# Designing a minibinder for a Methylobacterium DUF6894 domain-containing protein

Target sequence: MPRYFIDLHDGSQPIHDEVGFDLPDLPAARAKVTRIMSAIARDMLPDVERQDYVACVRDGVGKVVYRARLSLAAEMVE

Starting minibinder, 83 residues: MIKVRLSVYIEDENGEEIPLGEIEVEEKSSKLAKLLNEIVAVILEKDSEEELKKDFEIFKEFLSSKPLTEESFKEFKEYLKKQ

Predicted structure:
């Protein structure tokens, strides 16, 4: 089973995945990314003005094969 | 009241960002904003990009055509979970 590595960037120092996930194919790795982003979206605070998260999937040879971005912009108004 | 814009993009094989979904809504309270985040989280839990795109479009239509209340958001969230 192929191994994929999912790095997460939030504008600060990235979280580098050194463990990886054994996933059957790239579509499974993409689904893993969207599940990670689901957890992030669920925990986003409504009063934070801007939040950007980028997930990068690397394959077993280190090549980036998928990238996704979740962006939230929120503003308190009267 | 909170004005919220939430966007999800993917990168195609040419390195260009393609939107999976974009929503913008003005909320009356932080509770509605939290429910909005929970609905997006449910959409992001779908099995495929095709399902994600479909559900984002349905959510956009919901936001434009329904009363934006805690009850309607909770009902829509449960509807999505059962699809």

All structures and effects on binding described here were computed from predicted interfaces, and none was measured.

## The first strand and the first helix

Round 1 tested V8Q against the starting design, the initial reference, and was predicted to bind far worse. V8, in the binder's first strand, had only grazed target R69 and L70, and the variant could not be placed on the target with confidence. Valine suits a β-strand, so the longer, polar glutamine may have disturbed the binder's own structure.

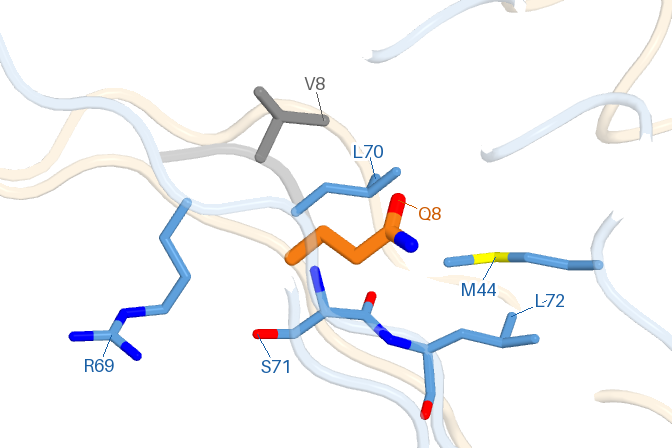
V8Q laid onto the earlier design's pose near target R69 and L70, with the old side chain gray, the new one orange and target residues blue. Throughout, dashed lines are the polar contacts of just the one model drawn; the text follows the consensus of the predictions, so the two can differ.

In round 2, I10H/L44Q was strongly disfavored by the calculation. On the binder's strand, I10 had packed against target Y66, while L44 in its first helix had rested on target M37 and S38. No reliable complex emerged. Both mutations made a hydrophobic contact more polar, and either could have been responsible.

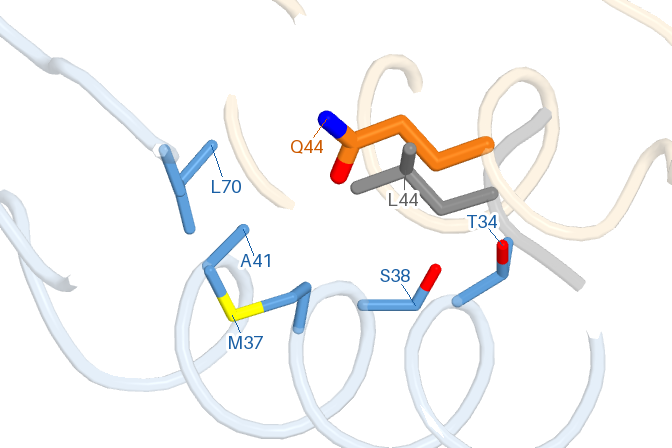
L44Q with target T34, M37 and S38.

K3D/E45D, in round 3, was predicted to weaken binding greatly. Binder K3 had formed a backbone hydrogen bond with target E75. Binder E45 had hydrogen-bonded to target R35 and S38 and formed a salt bridge with R42. The variant's placement was uncertain, but aspartate might have been repelled by E75 at position 3 or been too short to reach R42 from position 45.

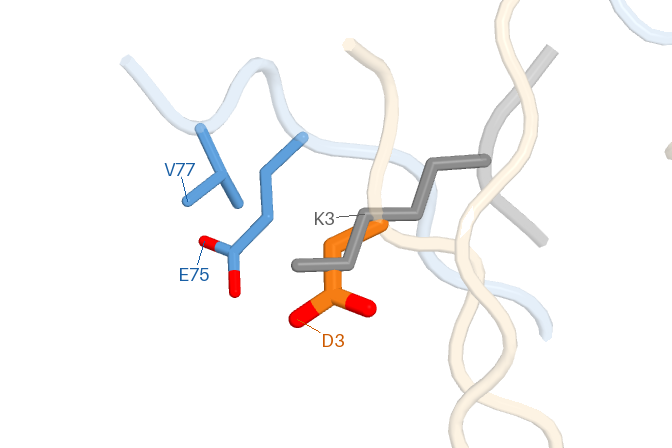
K3D beside target E75 and V77.

Round 4 introduced K46A, and predicted binding fell sharply. K46 lay in a binder loop and scarcely reached target T34, yet without it no dependable binding arrangement was found. The contacts did not explain this result.

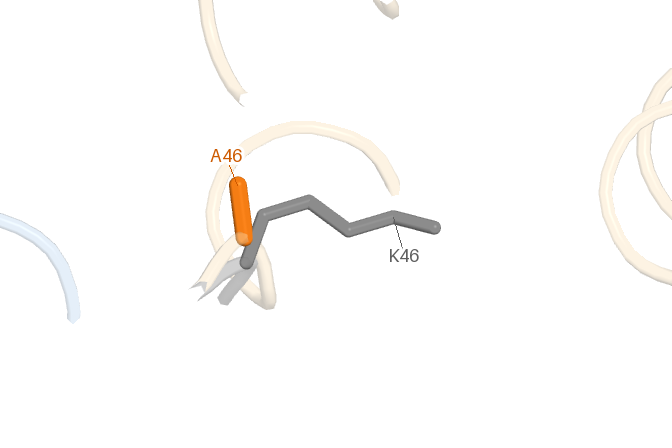
K46A laid onto the earlier design's pose, with no target residue near enough to be drawn.

The calculation heavily disfavored N37Y/A41S in round 5. Both positions lay in the binder's first helix, where N37 had hydrogen-bonded to the backbone of target M44 and A41 had sat against target S38 and R42. The resulting complex was too uncertain to interpret. A bulky ring or a new hydroxyl could have upset the close fit.

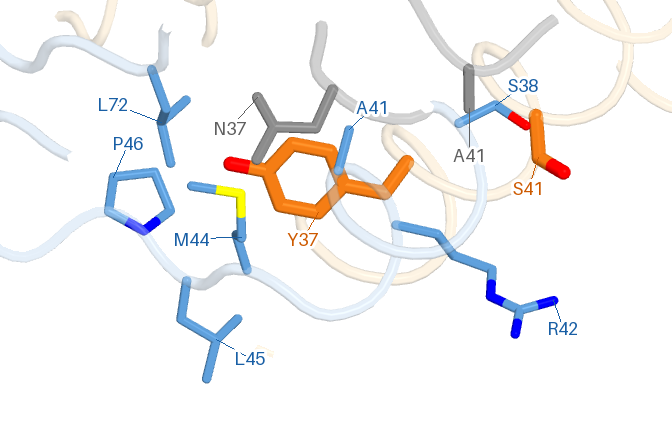
N37Y and A41S among target S38, R42, M44 and P46.

## The binder's N-terminus

Round 6, I2M, was predicted to bind much worse. Binder I2 had made only glancing contact with target P46, A74, E75 and M76, and the variant had no well-defined position on the target. Since methionine is also hydrophobic, the loss of a β-branched side chain that favors a strand was one possible cause.

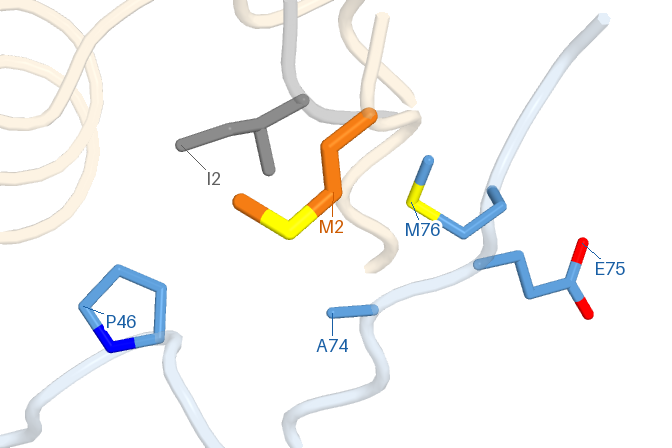
I2M near target P46, A74, E75 and M76.

With M1W in round 7, binding was predicted to weaken severely. Binder M1 had paired its backbone with target V77 and packed against it. Tryptophan may have been awkward there, although no trustworthy structure showed this. With such varied mutations all leaving the complex uncertain, the starting design, still the reference, may have had little margin.

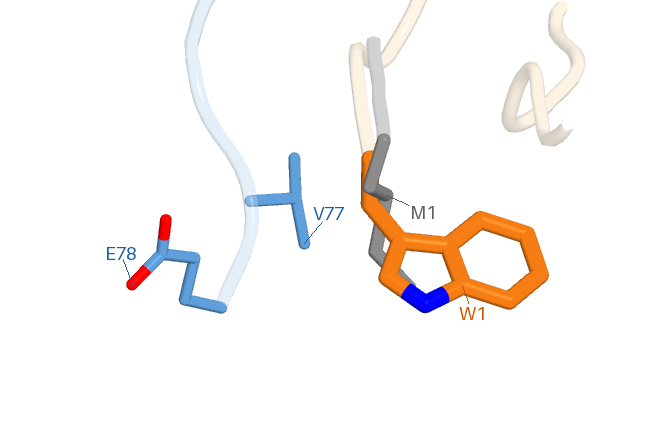
M1W beside target V77 and E78.

## The second helix and the paired strands

Round 8 made the mutation L52I, which the calculation favored. In the binder's second helix, both the old leucine and the new isoleucine packed against target T34. Moving the branch nearer the backbone may have improved the fit, but the unchanged contact did not reveal why. This design became the reference.

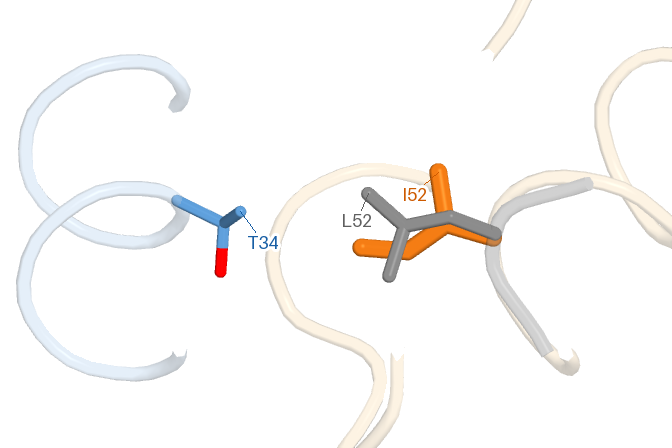
L52I next to target T34.

In round 9, K3W/I10F was predicted to bind far worse. Binder W3 kept the lysine's backbone bond to target E75 and its packing on V77. F10 touched target T34 and A68 as well as Y66, the isoleucine's partner. Elsewhere, binder M1 stopped packing on target V77, binder L6 left target L70, and binder E17 lost its salt bridge to target R69. One or both rings may have strained the strand pairing despite the added local contacts.

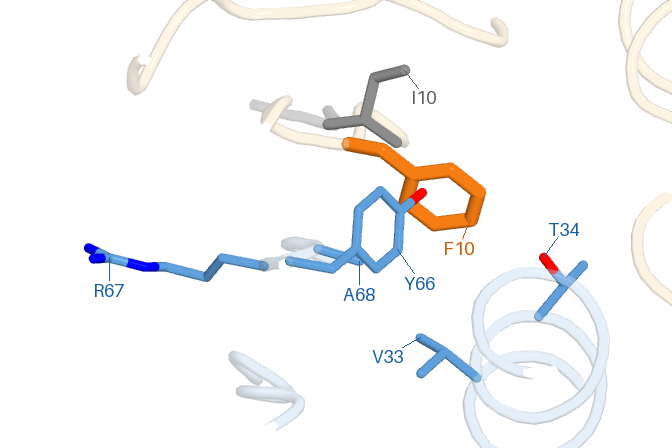
I10F with target T34, Y66 and A68.

R5H/I10V followed in round 10 and was predicted to strengthen binding. Binder H5 retained the arginine's backbone bond to target A73, while V10 packed on target A68 in addition to Y66. Binder E13 gained a backbone bond to target V65, extending the pairing. Binder Y9 added a hydrogen bond to target R69, and V4 replaced L6 against target L72, although E11's packing on target R67 and E17's salt bridge were lost.

A small β-branched residue may have let the strands settle together better than histidine or phenylalanine at position 10, but R5H could also have contributed. Both mutations joined L52I in the reference.

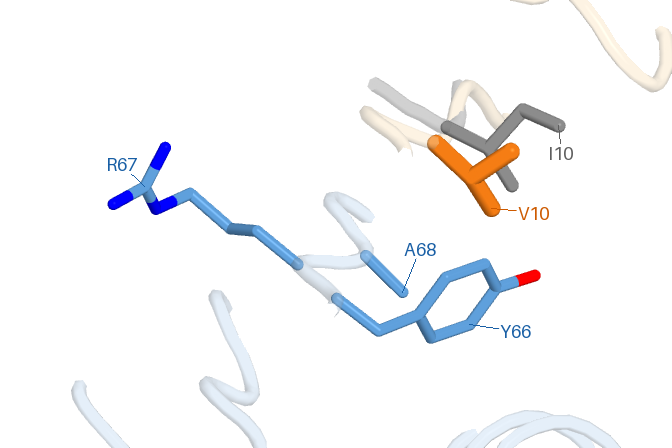
I10V against target Y66, R67 and A68.

## Side chains facing the target's helix and edge strand

Round 11 combined V8L/A41K, a pair strongly disfavored by the calculation. Binder V8 had lightly brushed target R69 and L70, and binder A41 had nestled against target S38 and R42. No convincing complex was obtained. Lysine would have brought bulk and positive charge next to R42, while leucine, like glutamine earlier, removed β-branching at position 8. Either might have mattered.

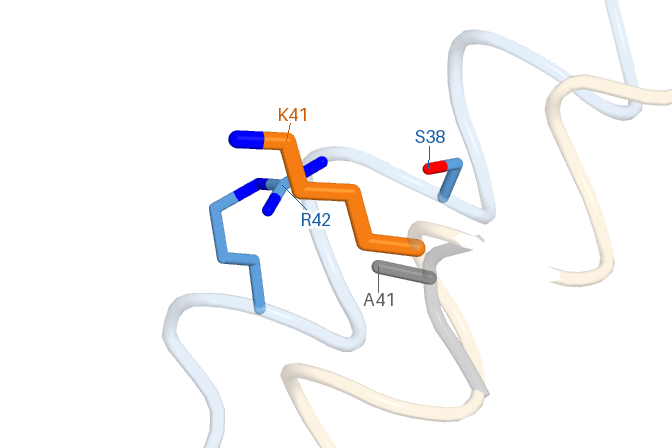
A41K laid onto the earlier design's pose beside target S38 and R42.

For M1K/E49D in round 12, the prediction was weaker binding. Binder K1 preserved both contacts with target V77, and D49 in the second helix kept the hydrogen bond to target Y66. Binder Y9, however, lost its side-chain contacts with target R69. The mutated sites themselves offered no clear explanation.

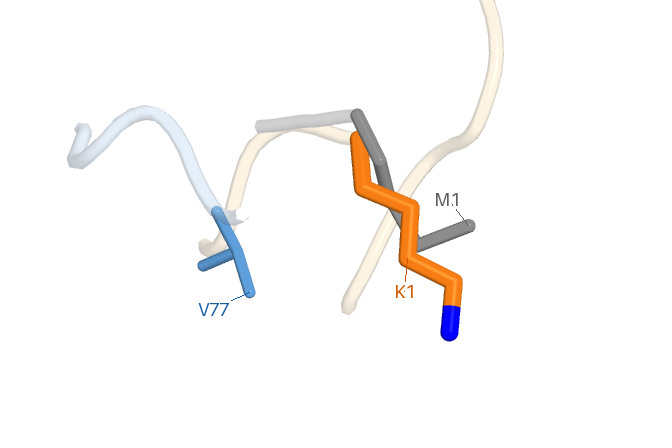
M1K beside target V77.

Round 13 tried A33D/E45Q, which was predicted to bind much worse. Binder D33 still touched target P46, but placed a charge against a nonpolar ring. Binder Q45 kept the hydrogen bond to target S38 while losing the one to R35 and the salt bridge to R42. Along the binder's strand, I2 left target A74 and L6 replaced V4 on target L72. Together with round 3, this suggested that position 45 needed both length and charge, although it was never mutated alone.

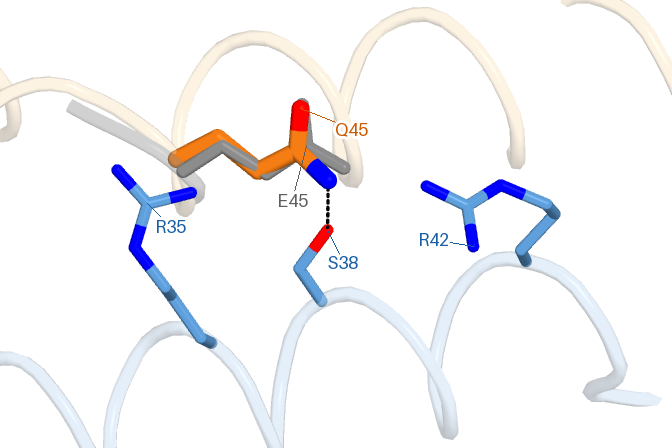
E45Q with target R35, S38 and R42.

E11M, in round 14, left predicted binding essentially unchanged. Binder position 11 kept its backbone bond to target R67 and exchanged a salt bridge for packing against that arginine. Either the salt bridge contributed little or the packing compensated. Binder Y9 again lost its side-chain contacts with target R69, so that loss alone seemed unlikely to explain round 12. The reference kept E11.

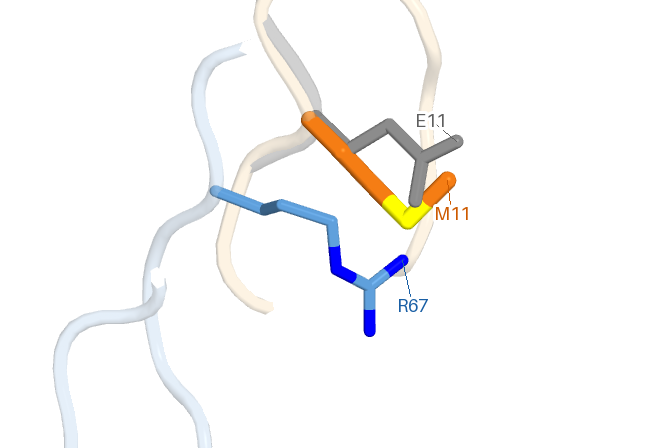
E11M beside target R67.

In round 15, Y9W/L44S was predicted to weaken binding drastically. Binder Y9 had met target R69 through both backbone and side chain, and binder L44 had covered target M37 and S38. The variant could not be positioned reliably. As in round 2, a polar replacement for L44 plausibly removed important hydrophobic packing, but the larger ring at position 9 could not be excluded.

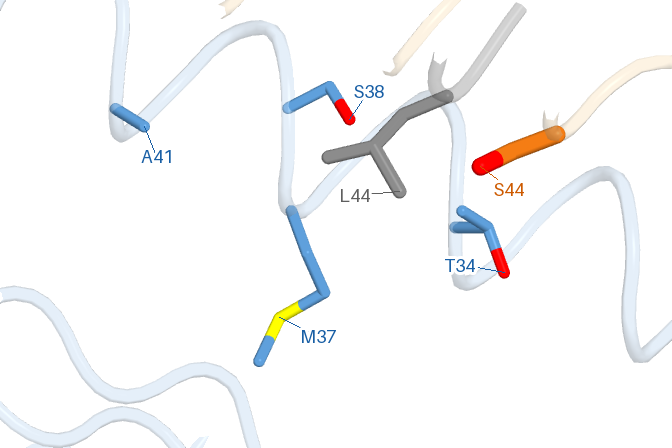
L44S near target T34, M37 and S38.

## Around the target's M44–P46 loop

Round 16 paired I2K/N37I and was predicted to bind worse. Binder K2 packed on target M76, whereas the isoleucine had packed on A74. Binder I37 gave up the hydrogen bond to the backbone of target M44 and touched target A41 and P46 instead. Binder L6 replaced V4 on target L72, and binder Y9 lost its side-chain contacts with target R69. The charge at position 2 or β-branching within the helix at position 37 may have been costly.

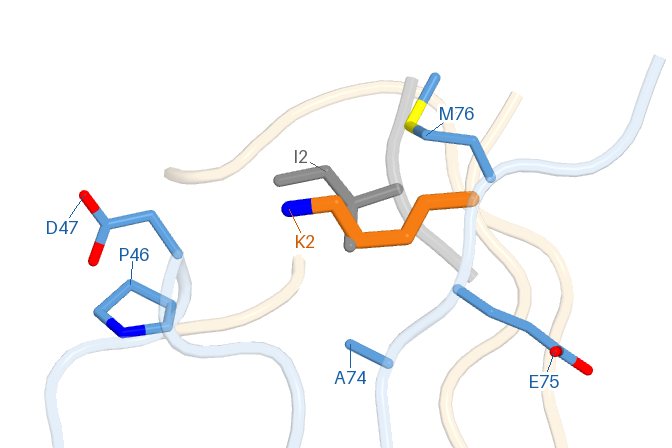
I2K near target P46, A74 and M76.

A33V/N37L, in round 17, was favored by the calculation. Binder V33 kept the contact with target P46, offering more nonpolar surface than alanine. Binder L37 exchanged the hydrogen bond for packing on target M44 and L72, bridging the target's loop and strand. Binder S30 gained contact with target P46, and binder K34 bonded to the backbone of target R42. Binder L6 took over from V4 on target L72, and binder Y9 lost its side-chain hydrogen bond.

Leucine suits a helix and reached partners that isoleucine had not, so shape probably mattered alongside hydrophobicity. The two mutations were not separated, and both entered the reference.

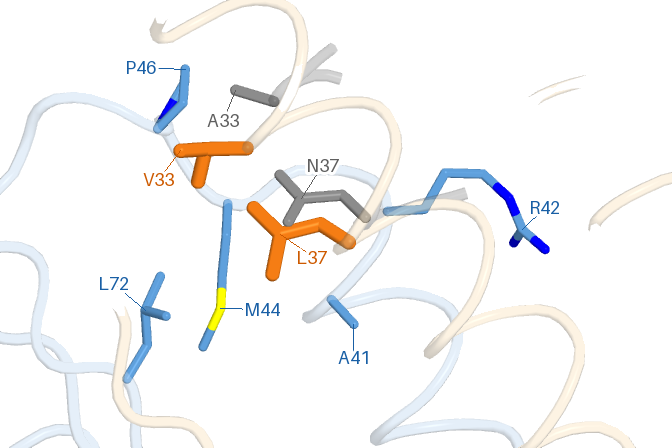
N37L and A33V with target M44, P46 and L72.

## What this target asks of a binder

The best design overall came from round 17 and carried R5H/I10V/A33V/N37L/L52I. It had a confidently modelled interface and was predicted to bind far better than the start.

Final sequence: MIKVHLSVYVEDENGEEIPLGEIEVEEKSSKLVKLLLEIVAVILEKDSEEEIKKDFEIFKEFLSSKPLTEESFKEFKEYLKKQ

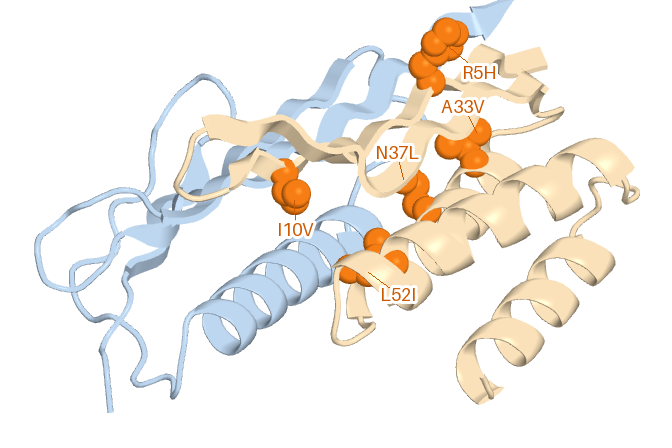
The whole final complex, with the target pale blue, the binder pale orange and side chains that differ from the start as orange spheres.

The predictions favored a binder strand paired along the target's edge, with backbone bonds from the odd-numbered binder positions 1 to 13 to target V77, E75, A73, S71, R69, R67 and V65. Between these, binder I2, L6 and V10 supplied aliphatic packing, and V8 appeared worth keeping despite its sparse contacts. Position 11 accepted either glutamate or methionine.

On the binder's helices, the favored pattern was a small nonpolar residue at 33 against target P46, leucine at 37 against target M44 and L72, and alanine at 41 against target S38 and R42. It also included leucine at 44 on target M37, glutamate at 45 reaching target R42, and isoleucine at 52 on target T34.

The calculation disfavored designs with rings at binder positions 10 or 37, polar residues at 33, 41 or 44, a shortened or neutralized E45, or replacements at 1 to 3. Most of that evidence came from paired mutations, so it applied more firmly to the combinations than to any one residue. K46A was strongly disfavored on its own, a caution against treating a residue with little target contact as free to change.